GrpE is the nucleotide exchange factor of the bacterial chaperone DnaK. Our target is GrpE, or possibly one domain of it, from an Actinomycetota bacterium, and our binder is a nanobody.

Target: MSEASDHDVDDAGDQARSAPSGDWDPEAFADSGMSESTVDEDLARERDEMRALAQRVQADFENYKKRVQRDQAEASDRGASLLVEQLLPVLDNFDLALLNLDDADDKVRKGVELVYADFVAVLERAGLERIPTDGQPFDPEVHEAVLHEPGDGDPTVVETMRSGYRLKGRVLRPAMVKVSG

Starting nanobody: QVQLQESGGGLVQAGGSLRLSCAASGRTFIIESMGWFRQAPGKEREFVAAITWSGRSKYDADSVKGRFAISRDNAKNTVYLQMNSLKPEDTAVYYCAASTFPRYSITEALYKYWGQGTQVTVSS

Predicted starting complex, target first:
């Protein structure tokens, strides 16, 4: 009967079992075909192999732990960044509200400005920074010129059309500006 | 960090004029607007005038409208307050303030940097 159709290769394991008690099983030892010196060499090699495996598993686990810790920190930072990015329209609406309050009573305007100041302070503690615009030299890395007027000299930002922001040094979006120059 | 230094205060008779100056130094590139506030003895500090760094937007408090004019000289990193038709009620310590907010602001909370103040005394 052919065994070819069931070609499971069993890593039948360790023939290691040497029991030097009075109930020693000579058939187990004799069937292995090994002398005592050969058994000792096989056991030593198996111990060395198991030690190397254990060391490799430990190293892999330590590397995995480091990667997981790094991934968790990065995920937390991405979560905060996404929330701050979703809040940028709220900042834009404050800018519009304050623009529409230029001719309002000072008490009303001051009330809105106080709420805005508190909101910005919270976001700044999370690492948000507004990109400087008014009166600044034009910088294409952080400014997007959407309007241009003729002027003398180097390009200068003369109006902010939409504020730009950085979060922890990374530009979330450029400021949209009017440039003279 | 930004440093502000006021100058130009002093004693003047009612109806007279003074021009205050505020020189900004340090990291001035972060300044988006500047303003003047004043504090009379026994009173809370109040808004006087503000201007954006570009000079395109400015605002004067009702109490000084038509008498005071805020202006700027970006080459010198300096903001001025021209005070005309001075009254005894204008007697106060005048403070220069700077903000990173790109619009003018009438609220102290939006001004992060402050000068030490300069005394203006208007005698009758």

The site spans a helical face of the target, including Arg109, Glu113 and Tyr116, a strand bearing Arg130, and a loop around Asp134. Numbering runs sequentially along each chain.

Every structure and binding effect here is computed rather than measured. Each candidate is compared with its parent, the best design so far.

## Candidate 1: position 100

Does aspartate in place of Thr100, in CDR3, reduce binding?

Prediction: No, binding holds. Threonine's backbone hydrogen bond to the target's Arg130 goes, and the new acid sits near the target's like-charged Glu124. The contacts do not explain why this costs nothing. The parent stays.

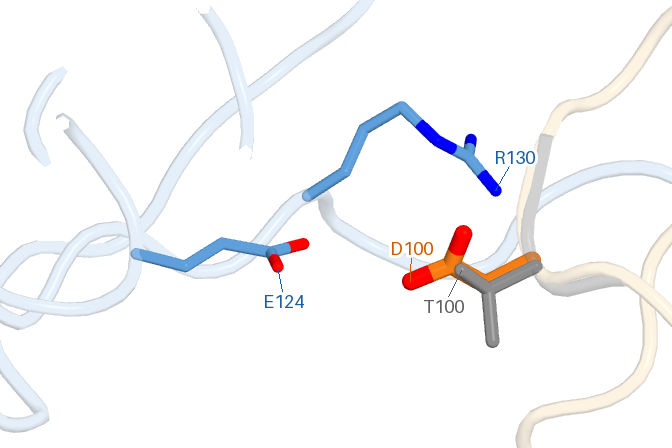
Aspartate in place of Thr100 near Glu124 and Arg130, with the old side chain gray, the new one orange and target residues blue. The close-ups each come from a single predicted structure, whose polar contacts are dashed; the discussion ignores those that don't recur across predictions.

## Candidate 2: positions 32 and 103

How does affinity respond to leucine in place of Glu32, in CDR1, and lysine in place of Arg103, in CDR3?

Prediction: It falls. Leucine rests against the target's Asp134 but gives up glutamate's salt bridge to Arg130 and hydrogen bonds to the loop. Lysine loses arginine's salt bridge to the target's Asp102 and only grazes Asp95. Either change could be responsible, and neither is kept.

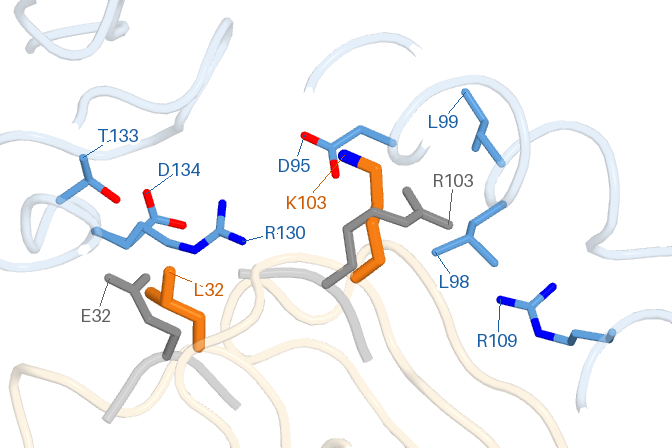
Leucine in place of Glu32 and lysine in place of Arg103, with the target's Asp95, Arg130 and Asp134.

## Candidate 3: positions 56 and 107

Would threonine in place of Arg56, in CDR2, with lysine in place of Thr107, in CDR3, bind better or worse?

Prediction: Far worse, and the complex cannot be reliably modelled. In the parent, Arg56 pairs with the target's Glu149, while Thr107 hydrogen-bonds to Glu113 and lies against Leu114. A long lysine may not fit against that helix, but this is conjecture. Both changes are dropped.

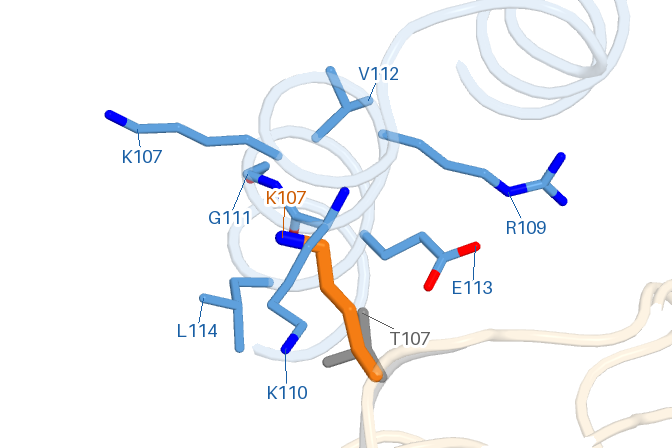
Lysine in place of Thr107, laid onto the parent's pose near the target's Lys110, Glu113 and Leu114.

## Candidate 4: position 32

Where does asparagine in place of Glu32 land relative to the parent?

Prediction: Above it. The salt bridge to the target's Arg130 goes, and asparagine hydrogen-bonds to the backbone of Asp134. The binder's Trp53 and Ser54 lose their hydrogen bonds to that residue, though Trp53 now packs against it. A short, neutral, polar side chain may suit this acidic loop. This becomes the parent.

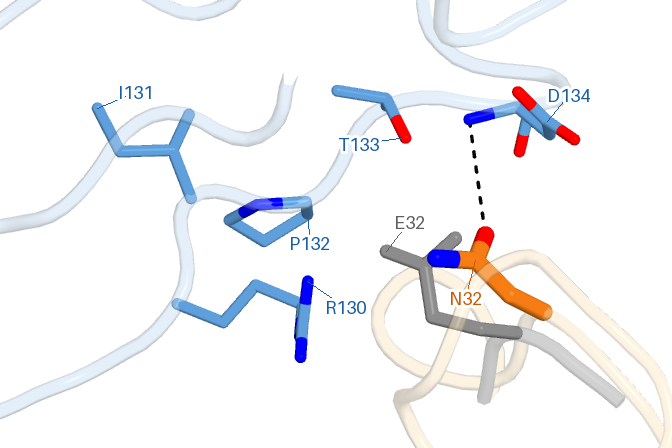
Asparagine in place of Glu32, with the target's Arg130, Thr133 and Asp134.

## Candidate 5: position 107

Were the binder to carry serine in place of Thr107, how would it fare?

Prediction: Likely on par. Serine keeps the backbone hydrogen bond to the target's Glu113 but loses the side-chain one. The binder's Ala109 takes over the contact with the target's Leu114, perhaps compensating. Threonine stays.

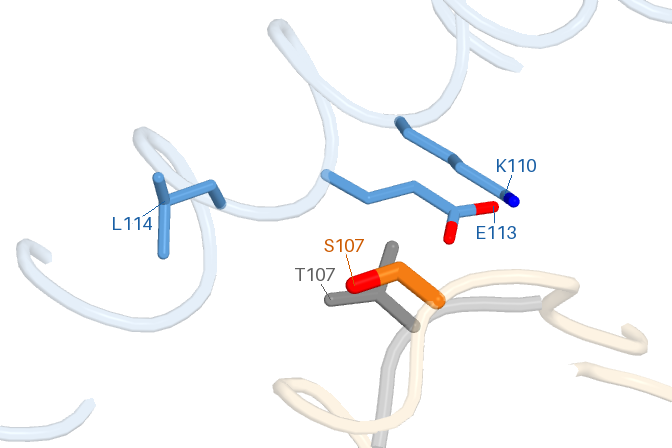
Serine in place of Thr107, with the target's Lys110, Glu113 and Leu114.

## Candidate 6: position 54

Should we worry about isoleucine in place of Ser54, in CDR2?

Prediction: Yes, binding worsens. Serine only skims the target's Val158, whereas isoleucine presses against both Val158 and Asp134. However, the binder's Trp53 loses its packing on the target loop, so the added bulk may displace a more useful neighbour. Serine stays.

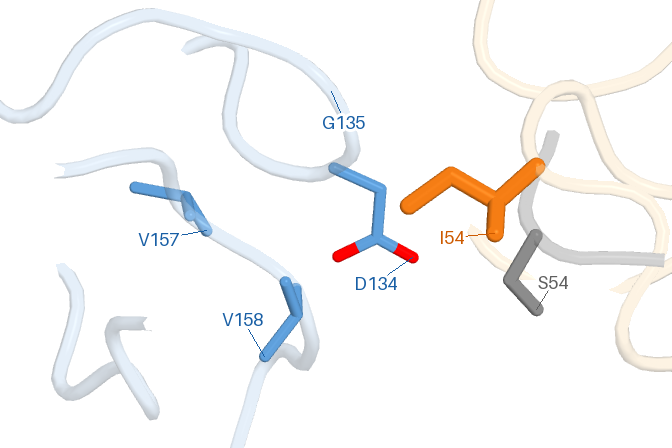
Isoleucine in place of Ser54, with the target's Asp134 and Val158.

## Candidate 7: positions 106 and 110

Do glutamate in place of Ile106 and arginine in place of Leu110, both in CDR3, reduce binding?

Prediction: Yes, they do. Isoleucine lies across the target's Asp106, Arg109 and Lys110, while glutamate hardly reaches Arg109. The new arginine forms a salt bridge with the target's Glu113 but loses leucine's contact with Ala117. Charged as this helix is, it seems to favor nonpolar packing along its side chains. The pair is dropped.

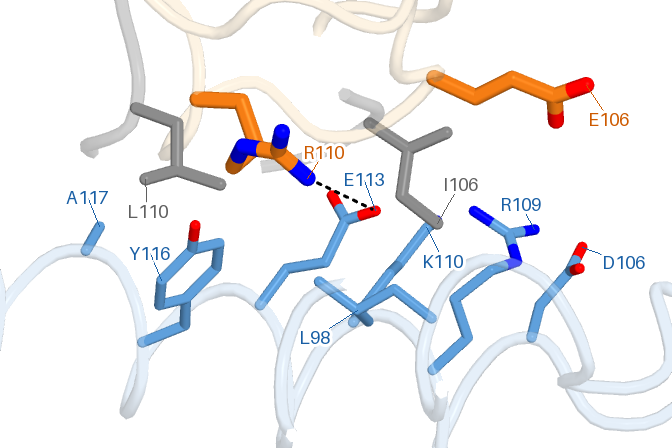
Glutamate in place of Ile106 and arginine in place of Leu110, with the target's Arg109, Glu113 and Ala117.

## Candidate 8: positions 101 and 105

What happens to affinity with isoleucine in place of Phe101 and phenylalanine in place of Ser105, both in CDR3?

Prediction: It rises. Isoleucine keeps the contacts with the target's Tyr116 and Arg130, giving up Val120. Where serine scarcely met the target's Glu113, phenylalanine packs against Glu113 and Tyr116. The ring plausibly fills unused space, though neither change is tested alone. Both enter the parent.

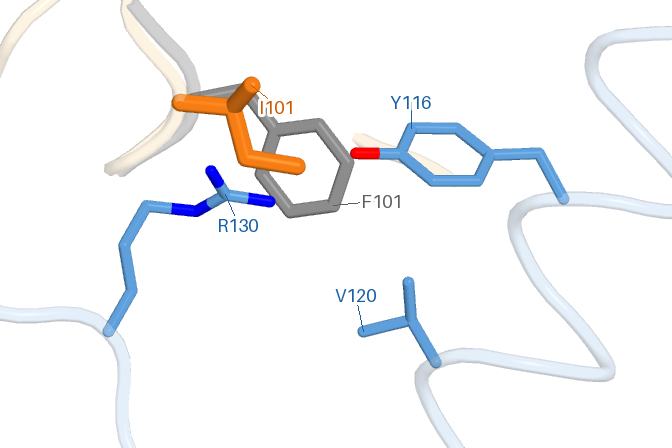
Isoleucine in place of Phe101, with the target's Tyr116, Val120 and Arg130.

## Candidate 9: positions 56 and 106

Would serine in place of Arg56, with phenylalanine in place of Ile106, bind better or worse?

Prediction: Worse. Arginine's salt bridge, by now to the target's Glu159, goes, and serine finds no lasting partner. Phenylalanine keeps the backbone hydrogen bond to the target's Glu113 and the packing on Arg109, but loses Asp106 and Lys110. A flat ring may fit here less well than a branched chain. Neither change is kept.

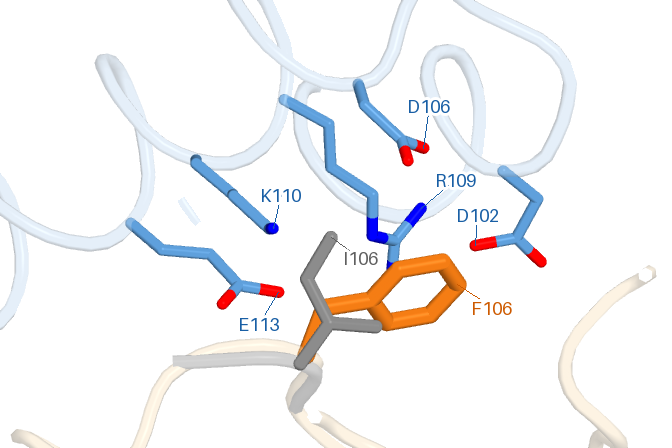
Phenylalanine in place of Ile106, with the target's Asp106, Arg109 and Lys110.

## Candidate 10: positions 53 and 112

Where does the binder land with threonine in place of both Trp53, in CDR2, and Lys112, in CDR3?

Prediction: Below the parent. Tryptophan covers the target's Asp134 and Gly135, while threonine just brushes Asp134. At 112, the salt bridge to the target's Glu124 disappears. Both threonines look too short to replace what is lost, and the parent stays.

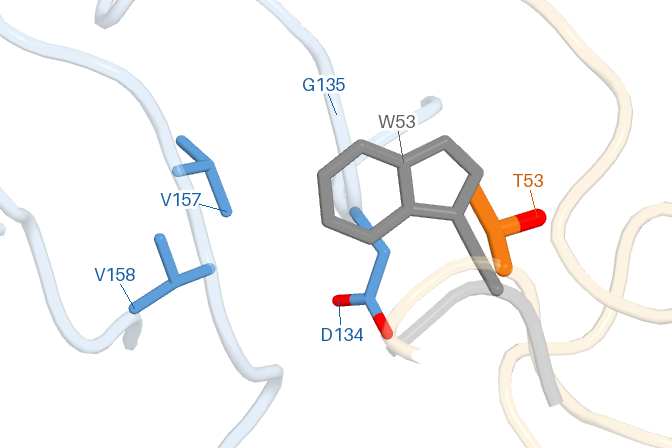
Threonine in place of Trp53, with the target's Asp134 and Gly135.

## Candidate 11: positions 102 and 110

How would the binder fare with glycine in place of Pro102 and isoleucine in place of Leu110, both in CDR3?

Prediction: Likely far worse. Glycine loses proline's contact with the target's Thr160 and may loosen CDR3. Isoleucine, branching closer to the backbone than leucine, keeps the target's Ala117 but loses Glu113 and Tyr116. We cannot divide the blame, and both are dropped.

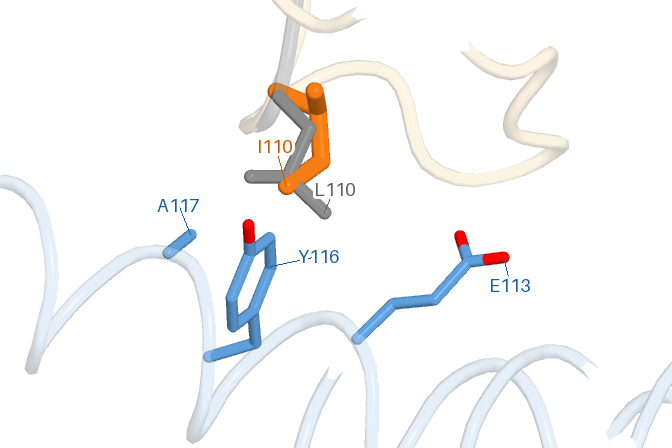
Isoleucine in place of Leu110, with the target's Glu113, Tyr116 and Ala117.

## Candidate 12: position 100

Is aspartate in place of Thr100 cause for concern in the current parent?

Prediction: No, it should enhance binding. Threonine now makes only glancing contact with the target's Arg130, whereas aspartate forms a salt bridge to it, despite nearby Glu124. The same change was neutral in candidate 1, when the binder's Glu32 already paired with Arg130, so its value may depend on that arginine being free. This becomes the parent.

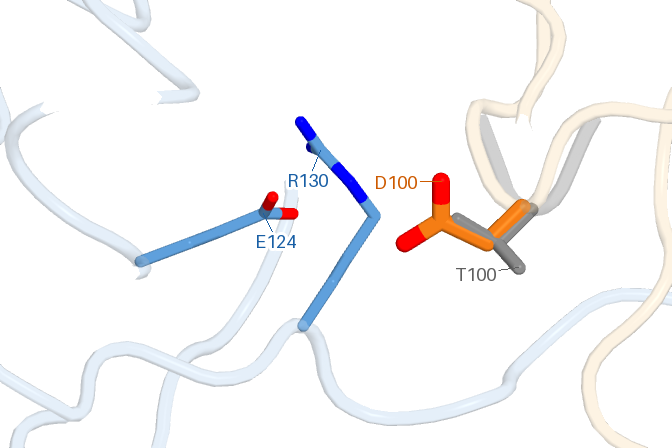
Aspartate in place of Thr100, with the target's Glu124 and Arg130.

## Candidate 13: position 107

Does serine in place of Thr107 reduce binding in this parent?

Prediction: No, binding holds. Serine keeps the backbone and side-chain hydrogen bonds to the target's Glu113, losing only the packing on Lys110. Threonine's methyl group again appears dispensable, but with nothing gained the parent stays.

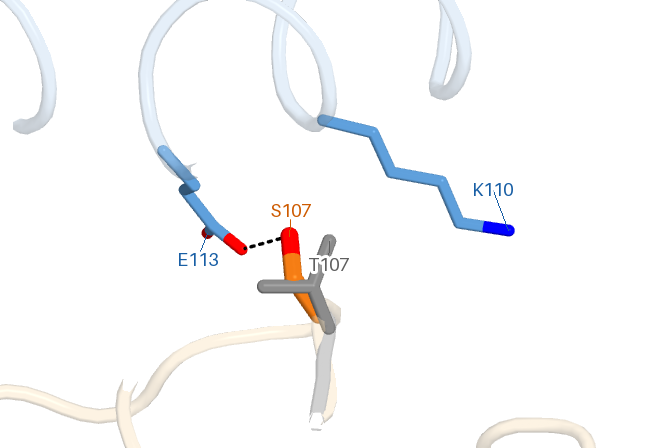
Serine in place of Thr107, with the target's Lys110 and Glu113.

## Candidate 14: position 53

How does affinity change with leucine in place of Trp53?

Prediction: It falls. Leucine still meets the target's Asp134 but not Gly135. The binder's Asn32 also loses its hydrogen bond to Asp134, and Asp100 its salt bridge to Arg130. The broad indole ring may hold this whole region in position. Tryptophan stays.

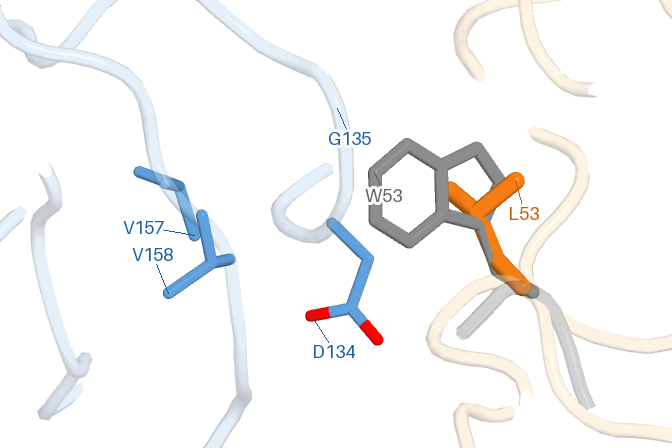
Leucine in place of Trp53, with the target's Asp134 and Gly135.

## Candidate 15: position 56

Would asparagine in place of Arg56 bind better or worse?

Prediction: Neither; about the same. In this parent, arginine only skirts the target's Val158 and Glu159, so little seems lost when asparagine makes no stable contact. The parent stays.

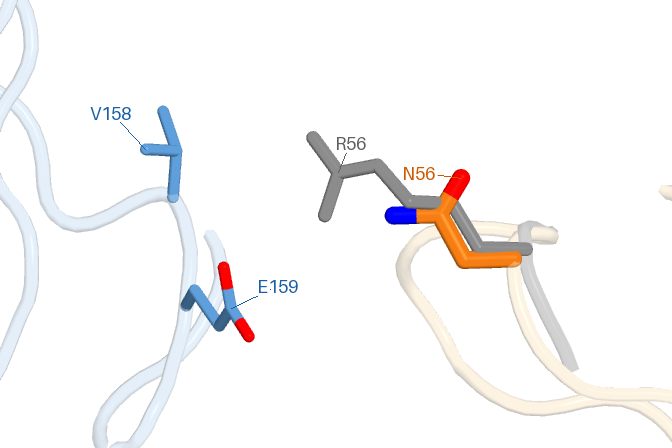
Asparagine in place of Arg56, with the target's Val158 and Glu159.

## Candidate 16: position 101

Where does glutamate in place of Ile101 land?

Prediction: On par with the parent. Glutamate preserves the packing on the target's Tyr116 and Arg130, adding a hydrogen bond to the former and a salt bridge to the latter. Repulsion from the target's Asp95 and the cost of shedding water may cancel those gains. Isoleucine stays.

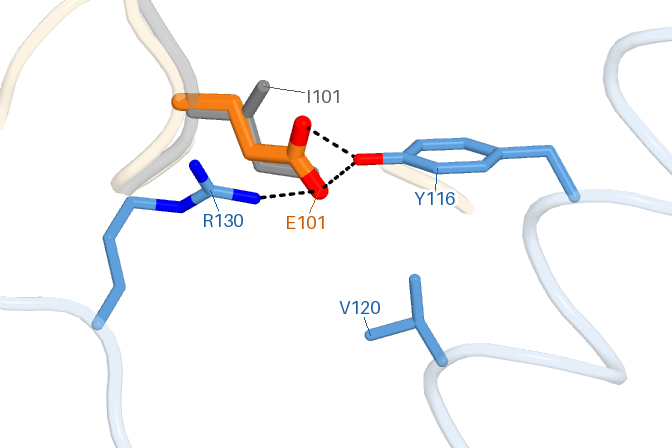
Glutamate in place of Ile101, with the target's Tyr116 and Arg130.

## Candidate 17: position 56

Were the binder to carry valine in place of Arg56, how would it fare?

Prediction: Likely on par. Valine gives up arginine's faint touch on the target's Val158 and Glu159 and makes no lasting contact of its own. This tolerance hints that the partner changes drove the losses in candidates 3 and 9, though the parents and replacements differed. Arginine stays.

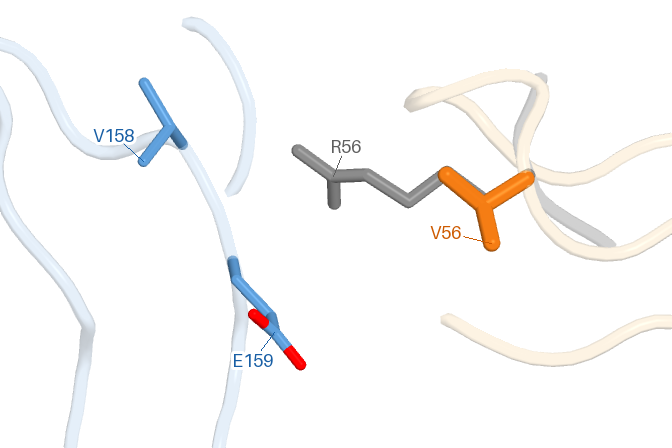
Valine in place of Arg56, with the target's Val158 and Glu159.

## What this target wants

The best design is candidate 12, carrying asparagine in place of Glu32, aspartate in place of Thr100, isoleucine in place of Phe101 and phenylalanine in place of Ser105. It is predicted to bind far better than the starting nanobody, and its interface is modelled with confidence.

Final nanobody: QVQLQESGGGLVQAGGSLRLSCAASGRTFIINSMGWFRQAPGKEREFVAAITWSGRSKYDADSVKGRFAISRDNAKNTVYLQMNSLKPEDTAVYYCAASDIPRYFITEALYKYWGQGTQVTVSS

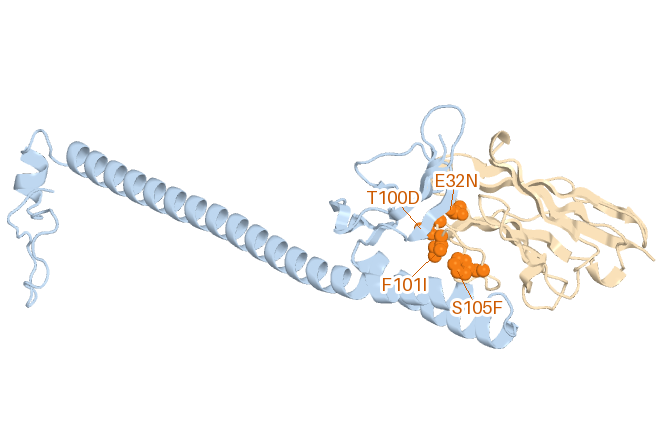
The final complex, with the target pale blue, the binder pale orange and the side chains that differ from the start as orange spheres.

Along the target's helical face, the predictions favor nonpolar packing from the binder's Phe105, Ile106 and Leu110, with a small hydroxyl side chain at 107 facing the target's Glu113. At the target's Asp134 loop, they favor a broad tryptophan at binder position 53, a short neutral amide at 32 and a small residue at 54. Aspartate at 100 helps once the target's Arg130 is available. Position 101 accepts isoleucine or glutamate, and 56 is permissive.

The binder's Pro102, Arg103 and Lys112, which meet the target's Thr160, Asp102 and Glu124 respectively, look worth keeping. The evidence for them, as for positions 105, 106 and 110, comes only from paired changes. The predictions argue against shrinking Trp53, adding bulk at 54, or trading close packing on the helix for charge, even when a new salt bridge appears.